Nanobody design against a Micromonosporaceae flavin reductase

Target, flavin reductase (possibly a single domain of it): MEHNPDRPSWRCGVCGLPWPCDPAREHLARGRNRVDLAVLMWDHLEEAARDMPQAPASDLFDRFLRWTS

Starting nanobody, numbered sequentially along the chain: QVQLVESGGGLVQPGGSLRLSCAASGFTFSSYDMGWFRQDPGKEREFVAALIIVLNLAAYADSVKGRFTISRDNAKNTLYLQMNNPKPEDTAVYYCARLKGDHPSIVPELYDYWGQGTQVTVSS

The two are predicted to dock like this:
Amino acid sequence: MEHNPDRPSWRCGVCGLPWPCDPAREHLARGRNRVDLAVLMWDHLEEAARDMPQAPASDLFDRFLRWTS
Amino acid sequence: QVQLVESGGGLVQPGGSLRLSCAASGFTFSSYDMGWFRQDPGKEREFVAALIIVLNLAAYADSVKGRFTISRDNAKNTLYLQMNNPKPEDTAVYYCARLKGDHPSIVPELYDYWGQGTQVTVSS
């Protein structure tokens, strides 16, 4: 089962946790260096911000970008 | 020619304060995301803080959140790091850096210009 986000909630369709959940993070990082991962996760942050315009920017940063270093 | 010059480092007591400055020249300062990183000898550069223009956000590493404040003065082309309540583990060389493109990040490889660094030592 792939841990993909349900939109527009961005909760994982498998485990129900906020995406990216730990299994999703592991999958997203597989085969990518940290630059490619950081670029990918910024693109996802932009998508999430459009779906969740009420979400604080600091929360989106923590959720999507902080773990990519 | 792009140039970043850090200053304001030195010895500080735990619980004190110190303000770092980064003087920028050779580019349109207000148009770029800017960040502070730090490095211990033998380790990789570690993210400290960044200003992310498109999010209108000052972002921080968990280890400094609530103690450090990043800011900029576009009229002076200067980036600041206010370091309140520093701890011995904050001892490092501090670097300012400019984000290369339009993908905000905490990853050092996405920053294209770096200052020479300023040493901060927090006495134990």

All structures and changes in binding described here are computed predictions, and none has been measured.

Variant 1. D102L+H103Y+P104N ranks far lower than the starting design. In the binder's CDR3, His103 lies against target Val39 and Trp42, and Pro104 also rests on Trp42. Tyr103 keeps only Val39, Asn104 merely grazes Trp42 and Leu65, and Leu102 stays as peripheral as the aspartate it replaces. Binder framework residue Phe47 also loses target Phe61. Poorer cover of the tryptophan is a plausible cause, but no single mutation can be blamed.

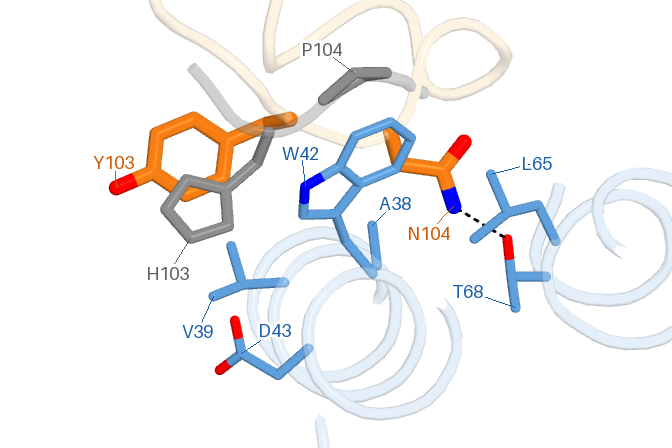
H103Y and P104N near target Val39, Trp42 and Leu65, with old side chains in gray, new ones in orange and target residues in blue. These views use one predicted model apiece and draw its polar contacts as dashes; some don't hold up in repeat predictions, and the text doesn't count them.

Variant 2. With P104K, predicted affinity decreases sharply. The compact proline ring that meets target Trp42 becomes a long, charged side chain, and the complex can no longer be modelled with confidence. Lysine is probably a poor match for this nonpolar surface.

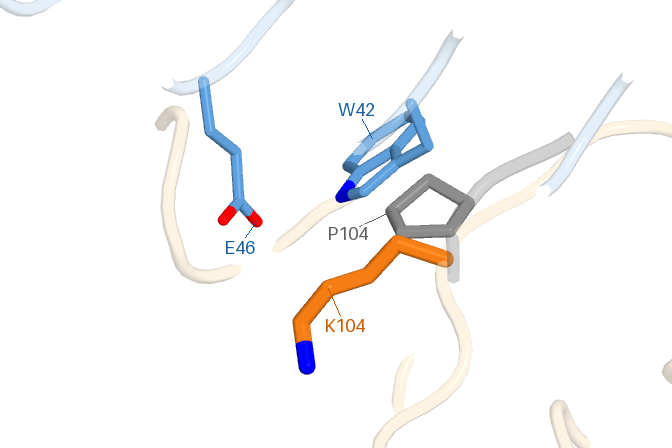
P104K with target Trp42 and Glu46.

Variant 3. L57V has a negative predicted effect. Binder Leu57, in CDR2, touches target Ser58 and Phe61. Valine touches Ala57 and Ser58 but misses Phe61, and binder Phe47 loses that ring too. The extra reach of leucine appears useful for covering the phenylalanine.

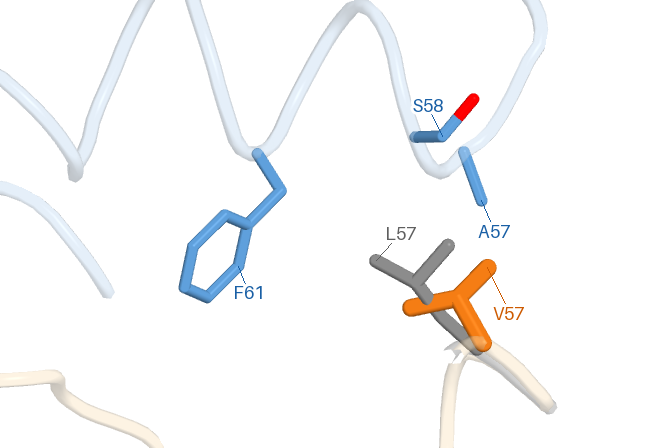
L57V with target Ala57, Ser58 and Phe61.

Variant 4. I106T ranks much lower than the running best, still the starting design. Binder Ile106, in CDR3, fits against target Phe61, Arg66 and Ser69, whereas the threonine variant has no reliable placement. Threonine keeps the branched shape but is smaller and carries a hydroxyl, which suggests that this site needs nonpolar bulk.

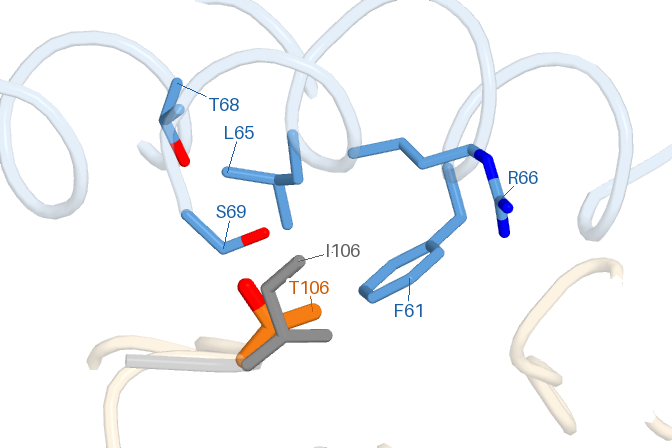
I106T with target Phe61, Leu65, Arg66 and Ser69.

Variant 5. For E109R the predicted effect is strongly negative. Binder Glu109, in CDR3, forms a salt bridge with target Arg34 and leans on Val35. With arginine, the binding mode becomes uncertain. The likely reason is that the mutation removes an attraction and puts a positive charge beside another.

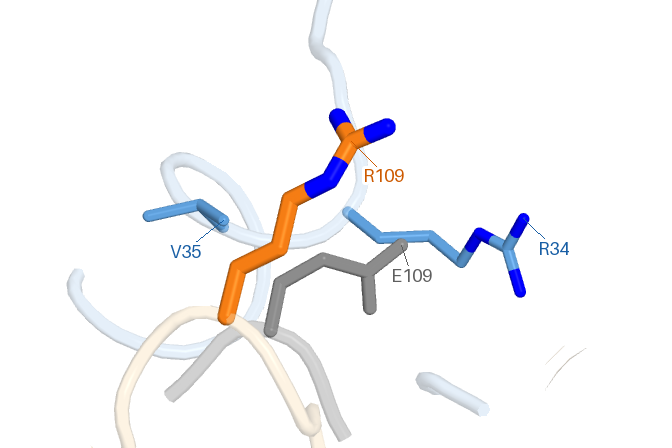
E109R with target Arg34 and Val35.

Variant 6. P108E leaves predicted affinity about unchanged, and the running best stays. Binder Pro108, in CDR3, only brushes target Arg34, and glutamate does the same. An opposite charge nearby does not guarantee a salt bridge, and none appears here.

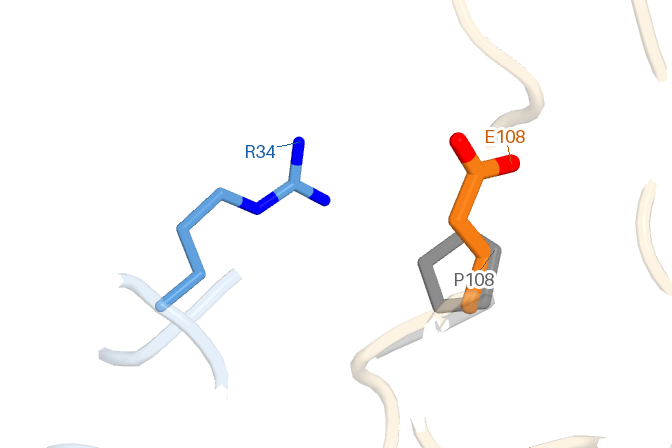
P108E with target Arg34.

Variant 7. I52F+V54S+G101L ranks lower. In CDR2, Phe52 keeps the contact that Ile52 makes with target Phe61, but Ser54 scarcely reaches target Trp42, which Val54 lies against. Binder position 101, in CDR3, has no stable contact as either glycine or leucine. Lost nonpolar contact with Trp42 may account for the drop, though the mutations are not tested separately.

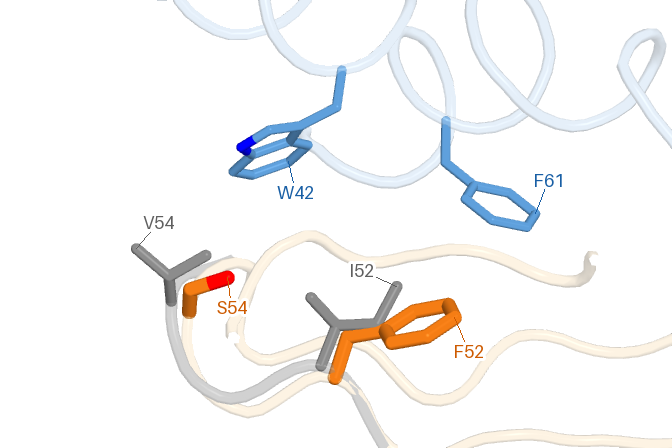
I52F and V54S with target Trp42 and Phe61.

Variant 8. Predicted affinity decreases steeply with S105W. Binder Ser105, in CDR3, makes only glancing contact with target Ala38, and the tryptophan variant yields no trustworthy complex. A residue with little contact need not have space around it, and the large indole may crowd the loop or the target.

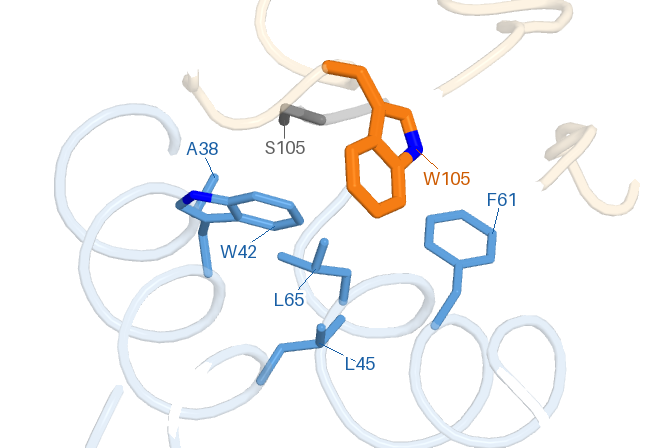
S105W with target Ala38, Trp42, Leu45, Phe61 and Leu65.

Variant 9. P108G ranks far below the running best. Binder Pro108 hardly meets target Arg34, yet glycine leaves the nanobody without a well-defined position, so direct contacts do not explain the result. Since glutamate is tolerated here, proline itself is not required. The unusual backbone freedom of glycine may unsettle CDR3.

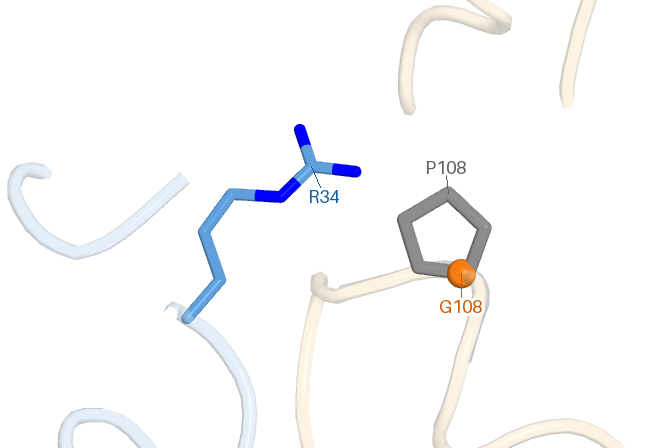
P108G with target Arg34.

Variant 10. The predicted effect of P104W is large and negative. The contact between binder Pro104 and target Trp42 gives way to a complex too uncertain to interpret. The fused rings of tryptophan may be too bulky, or the wrong shape, for this site.

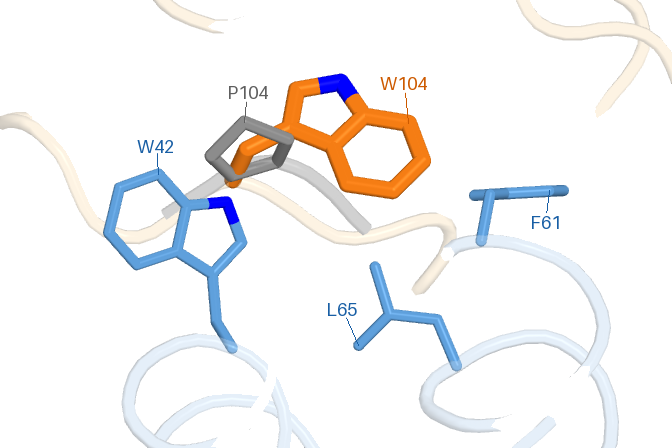
P104W with target Trp42, Phe61 and Leu65.

Variant 11. With P104F, predicted affinity increases, and this variant becomes the running best. Where proline meets only target Trp42, phenylalanine also reaches Phe61 and Leu65. Binder Asp102 gains a backbone hydrogen bond to Trp42 as well. A wholly nonpolar ring, smaller than that of tryptophan, seems to fit among these hydrophobic residues.

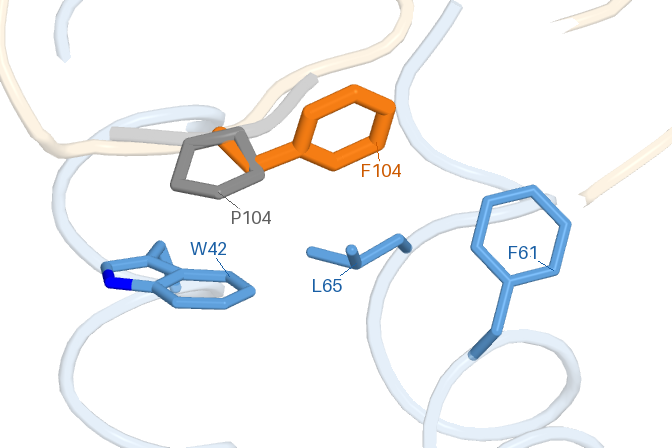
P104F with target Trp42, Phe61 and Leu65.

Variant 12. L55M+L57N+S105T ranks much lower than the Phe104 design. In that running best, CDR2 residue Leu55 lies against target Trp42 and Leu45, binder Leu57 covers target Ala57, Ser58 and Phe61, and binder Ser105 skims Ala38. The variant has no dependable binding mode. A polar asparagine beside Phe61 is a reasonable suspect, given the earlier L57V result, but either of the other mutations could contribute.

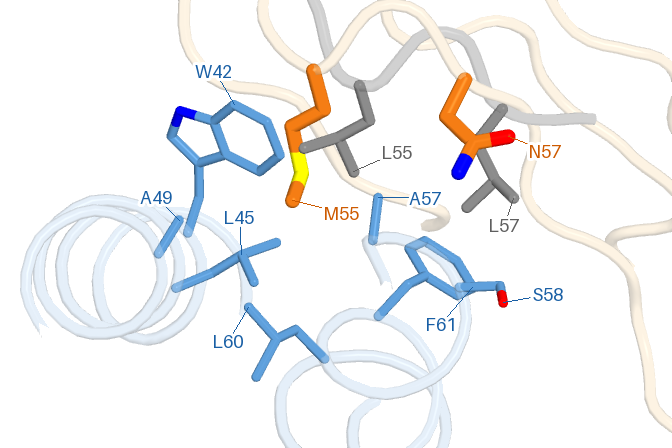
L55M and L57N with target Trp42, Leu45, Ala57, Ser58 and Phe61.

Variant 13. S105P has a strongly negative predicted effect on the Phe104 design. Serine only grazes target Ala38, and with proline the complex is poorly defined, so the contacts offer little explanation. Proline restricts the backbone and removes an amide hydrogen, which may conflict with the shape of this particular loop, with Asp102 and Phe104 in place.

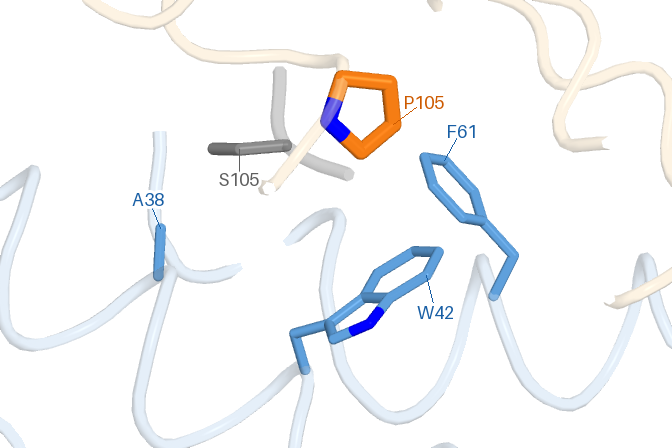
S105P with target Ala38, Trp42 and Phe61.

Variant 14. S31D+D102S+F104P ranks higher and takes over as the running best. Binder Ser102 keeps the backbone hydrogen bond to target Trp42 and adds hydrogen bonds to Trp42 and Glu46. The restored Pro104 gives up target Phe61 but now nestles against Ala38, Val39, Trp42 and Leu65. Binder His103 loses a hydrogen bond to target Asp43, while position 31, in CDR1, has no lasting contact before or after. A small hydroxyl plausibly suits the neighbourhood of Glu46 better than another negative charge does, although the gain belongs to the mutations as a group.

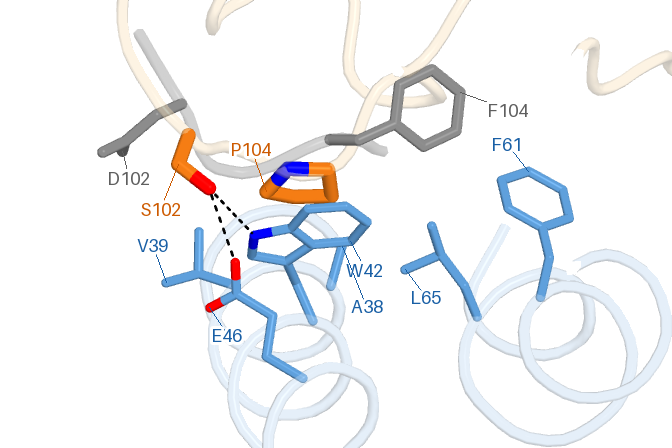
F104P and D102S with target Ala38, Val39, Trp42, Glu46, Phe61 and Leu65.

Variant 15. Under P104H, predicted affinity decreases greatly. Histidine retains target Trp42 but loses the contacts that proline makes with Ala38, Val39 and Leu65. Together with the other results at binder position 104, this suggests that a ring alone is not enough: it should be nonpolar and of limited size.

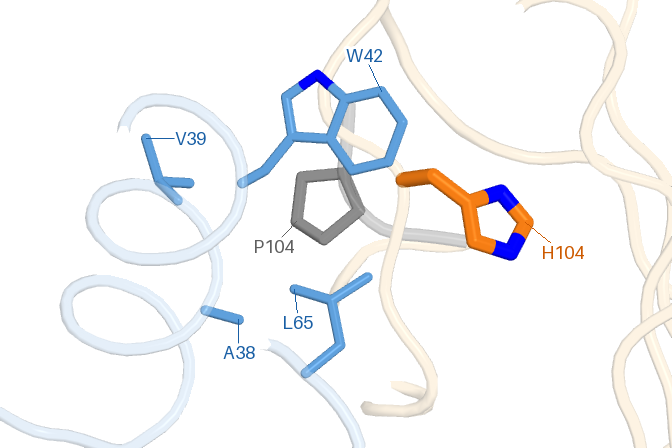
P104H with target Ala38, Val39, Trp42 and Leu65.

Variant 16. S102D+P104K+E109D falls far down the ranking. The mutations alter the binder residues that hydrogen-bond to target Trp42 and Glu46, fill the nonpolar patch beside Trp42, and pair with Arg34. No convincing complex is obtained. P104K is damaging by itself in the starting design and may be enough here, so little can be concluded about the shorter acid at position 109.

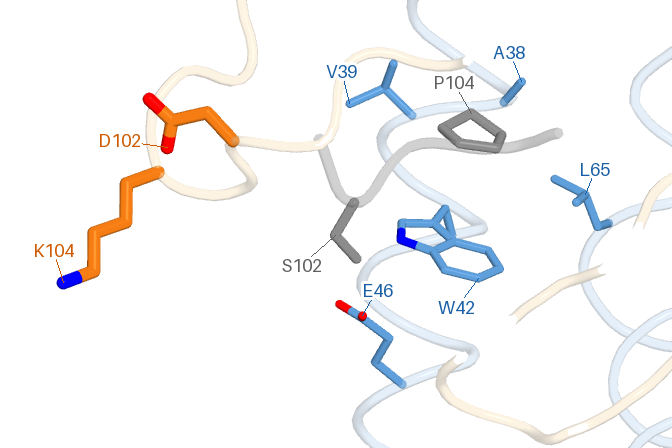
P104K and S102D, laid onto the earlier design's pose, with target Ala38, Val39, Trp42, Glu46 and Leu65.

Variant 17. The predicted effect of S105P on the design from variant 14 is positive, making this the running best. Binder Ser105 only skirts target Phe61 and Leu65 in that design, while proline sits against Trp42 and Leu65. The gain comes despite lost contacts between binder Ile52 and target Phe61, binder Val54 and target Trp42, and binder Glu109 and target Val35. The same mutation ranks far lower in variant 13, so its effect depends on the surrounding sequence. With Ser102 and Pro104, the loop may already have a shape that accepts another proline.

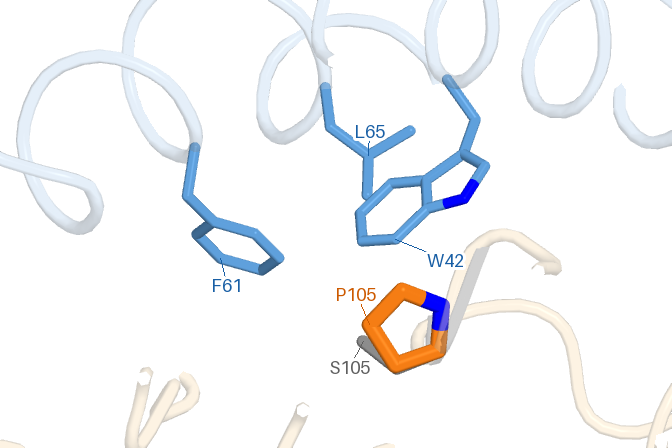
S105P with target Trp42, Phe61 and Leu65.

Variant 17 is the best design overall. It carries S31D+D102S+S105P relative to the start, ranks far higher, and has a confidently predicted interface.

Final sequence: QVQLVESGGGLVQPGGSLRLSCAASGFTFSDYDMGWFRQDPGKEREFVAALIIVLNLAAYADSVKGRFTISRDNAKNTLYLQMNNPKPEDTAVYYCARLKGSHPPIVPELYDYWGQGTQVTVSS

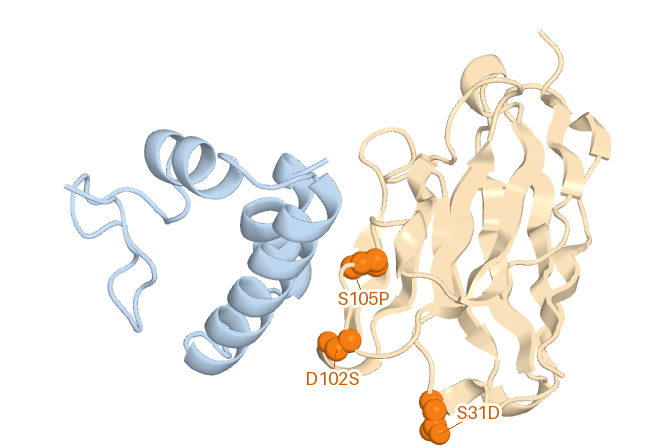
The final complex, with the target in pale blue, the binder in pale orange and the side chains that differ from the start as orange spheres.

The predictions favor close nonpolar cover of the target's helical surface around Trp42, Phe61 and Leu65. In CDR3, Pro104, Pro105 and Ile106 supply it, with Val107 against target Val35. Phenylalanine also serves at binder position 104, while proline at 105 is favored only in the design with Asp31, Ser102 and Pro104. In CDR2, binder Ile52 and Leu55 meet target Trp42, and binder Leu57 and Ala59 meet target Phe61.

Around this core, the favored design places polar groups where they have partners. Binder Ser102 hydrogen-bonds to target Trp42 and Glu46, and binder Glu109 pairs with target Arg34. In the framework, the binder's Asp62 and Tyr60 backbone engage target Arg66, and binder Lys65 pairs with target Asp62, though it lies near the like charge of Arg66. These framework contacts are not tested by mutation.

The predictions disfavor lysine, histidine or tryptophan at binder position 104, tryptophan at 105, a smaller or more polar side chain at 57 or 106, glycine at 108, and a positive charge at 109.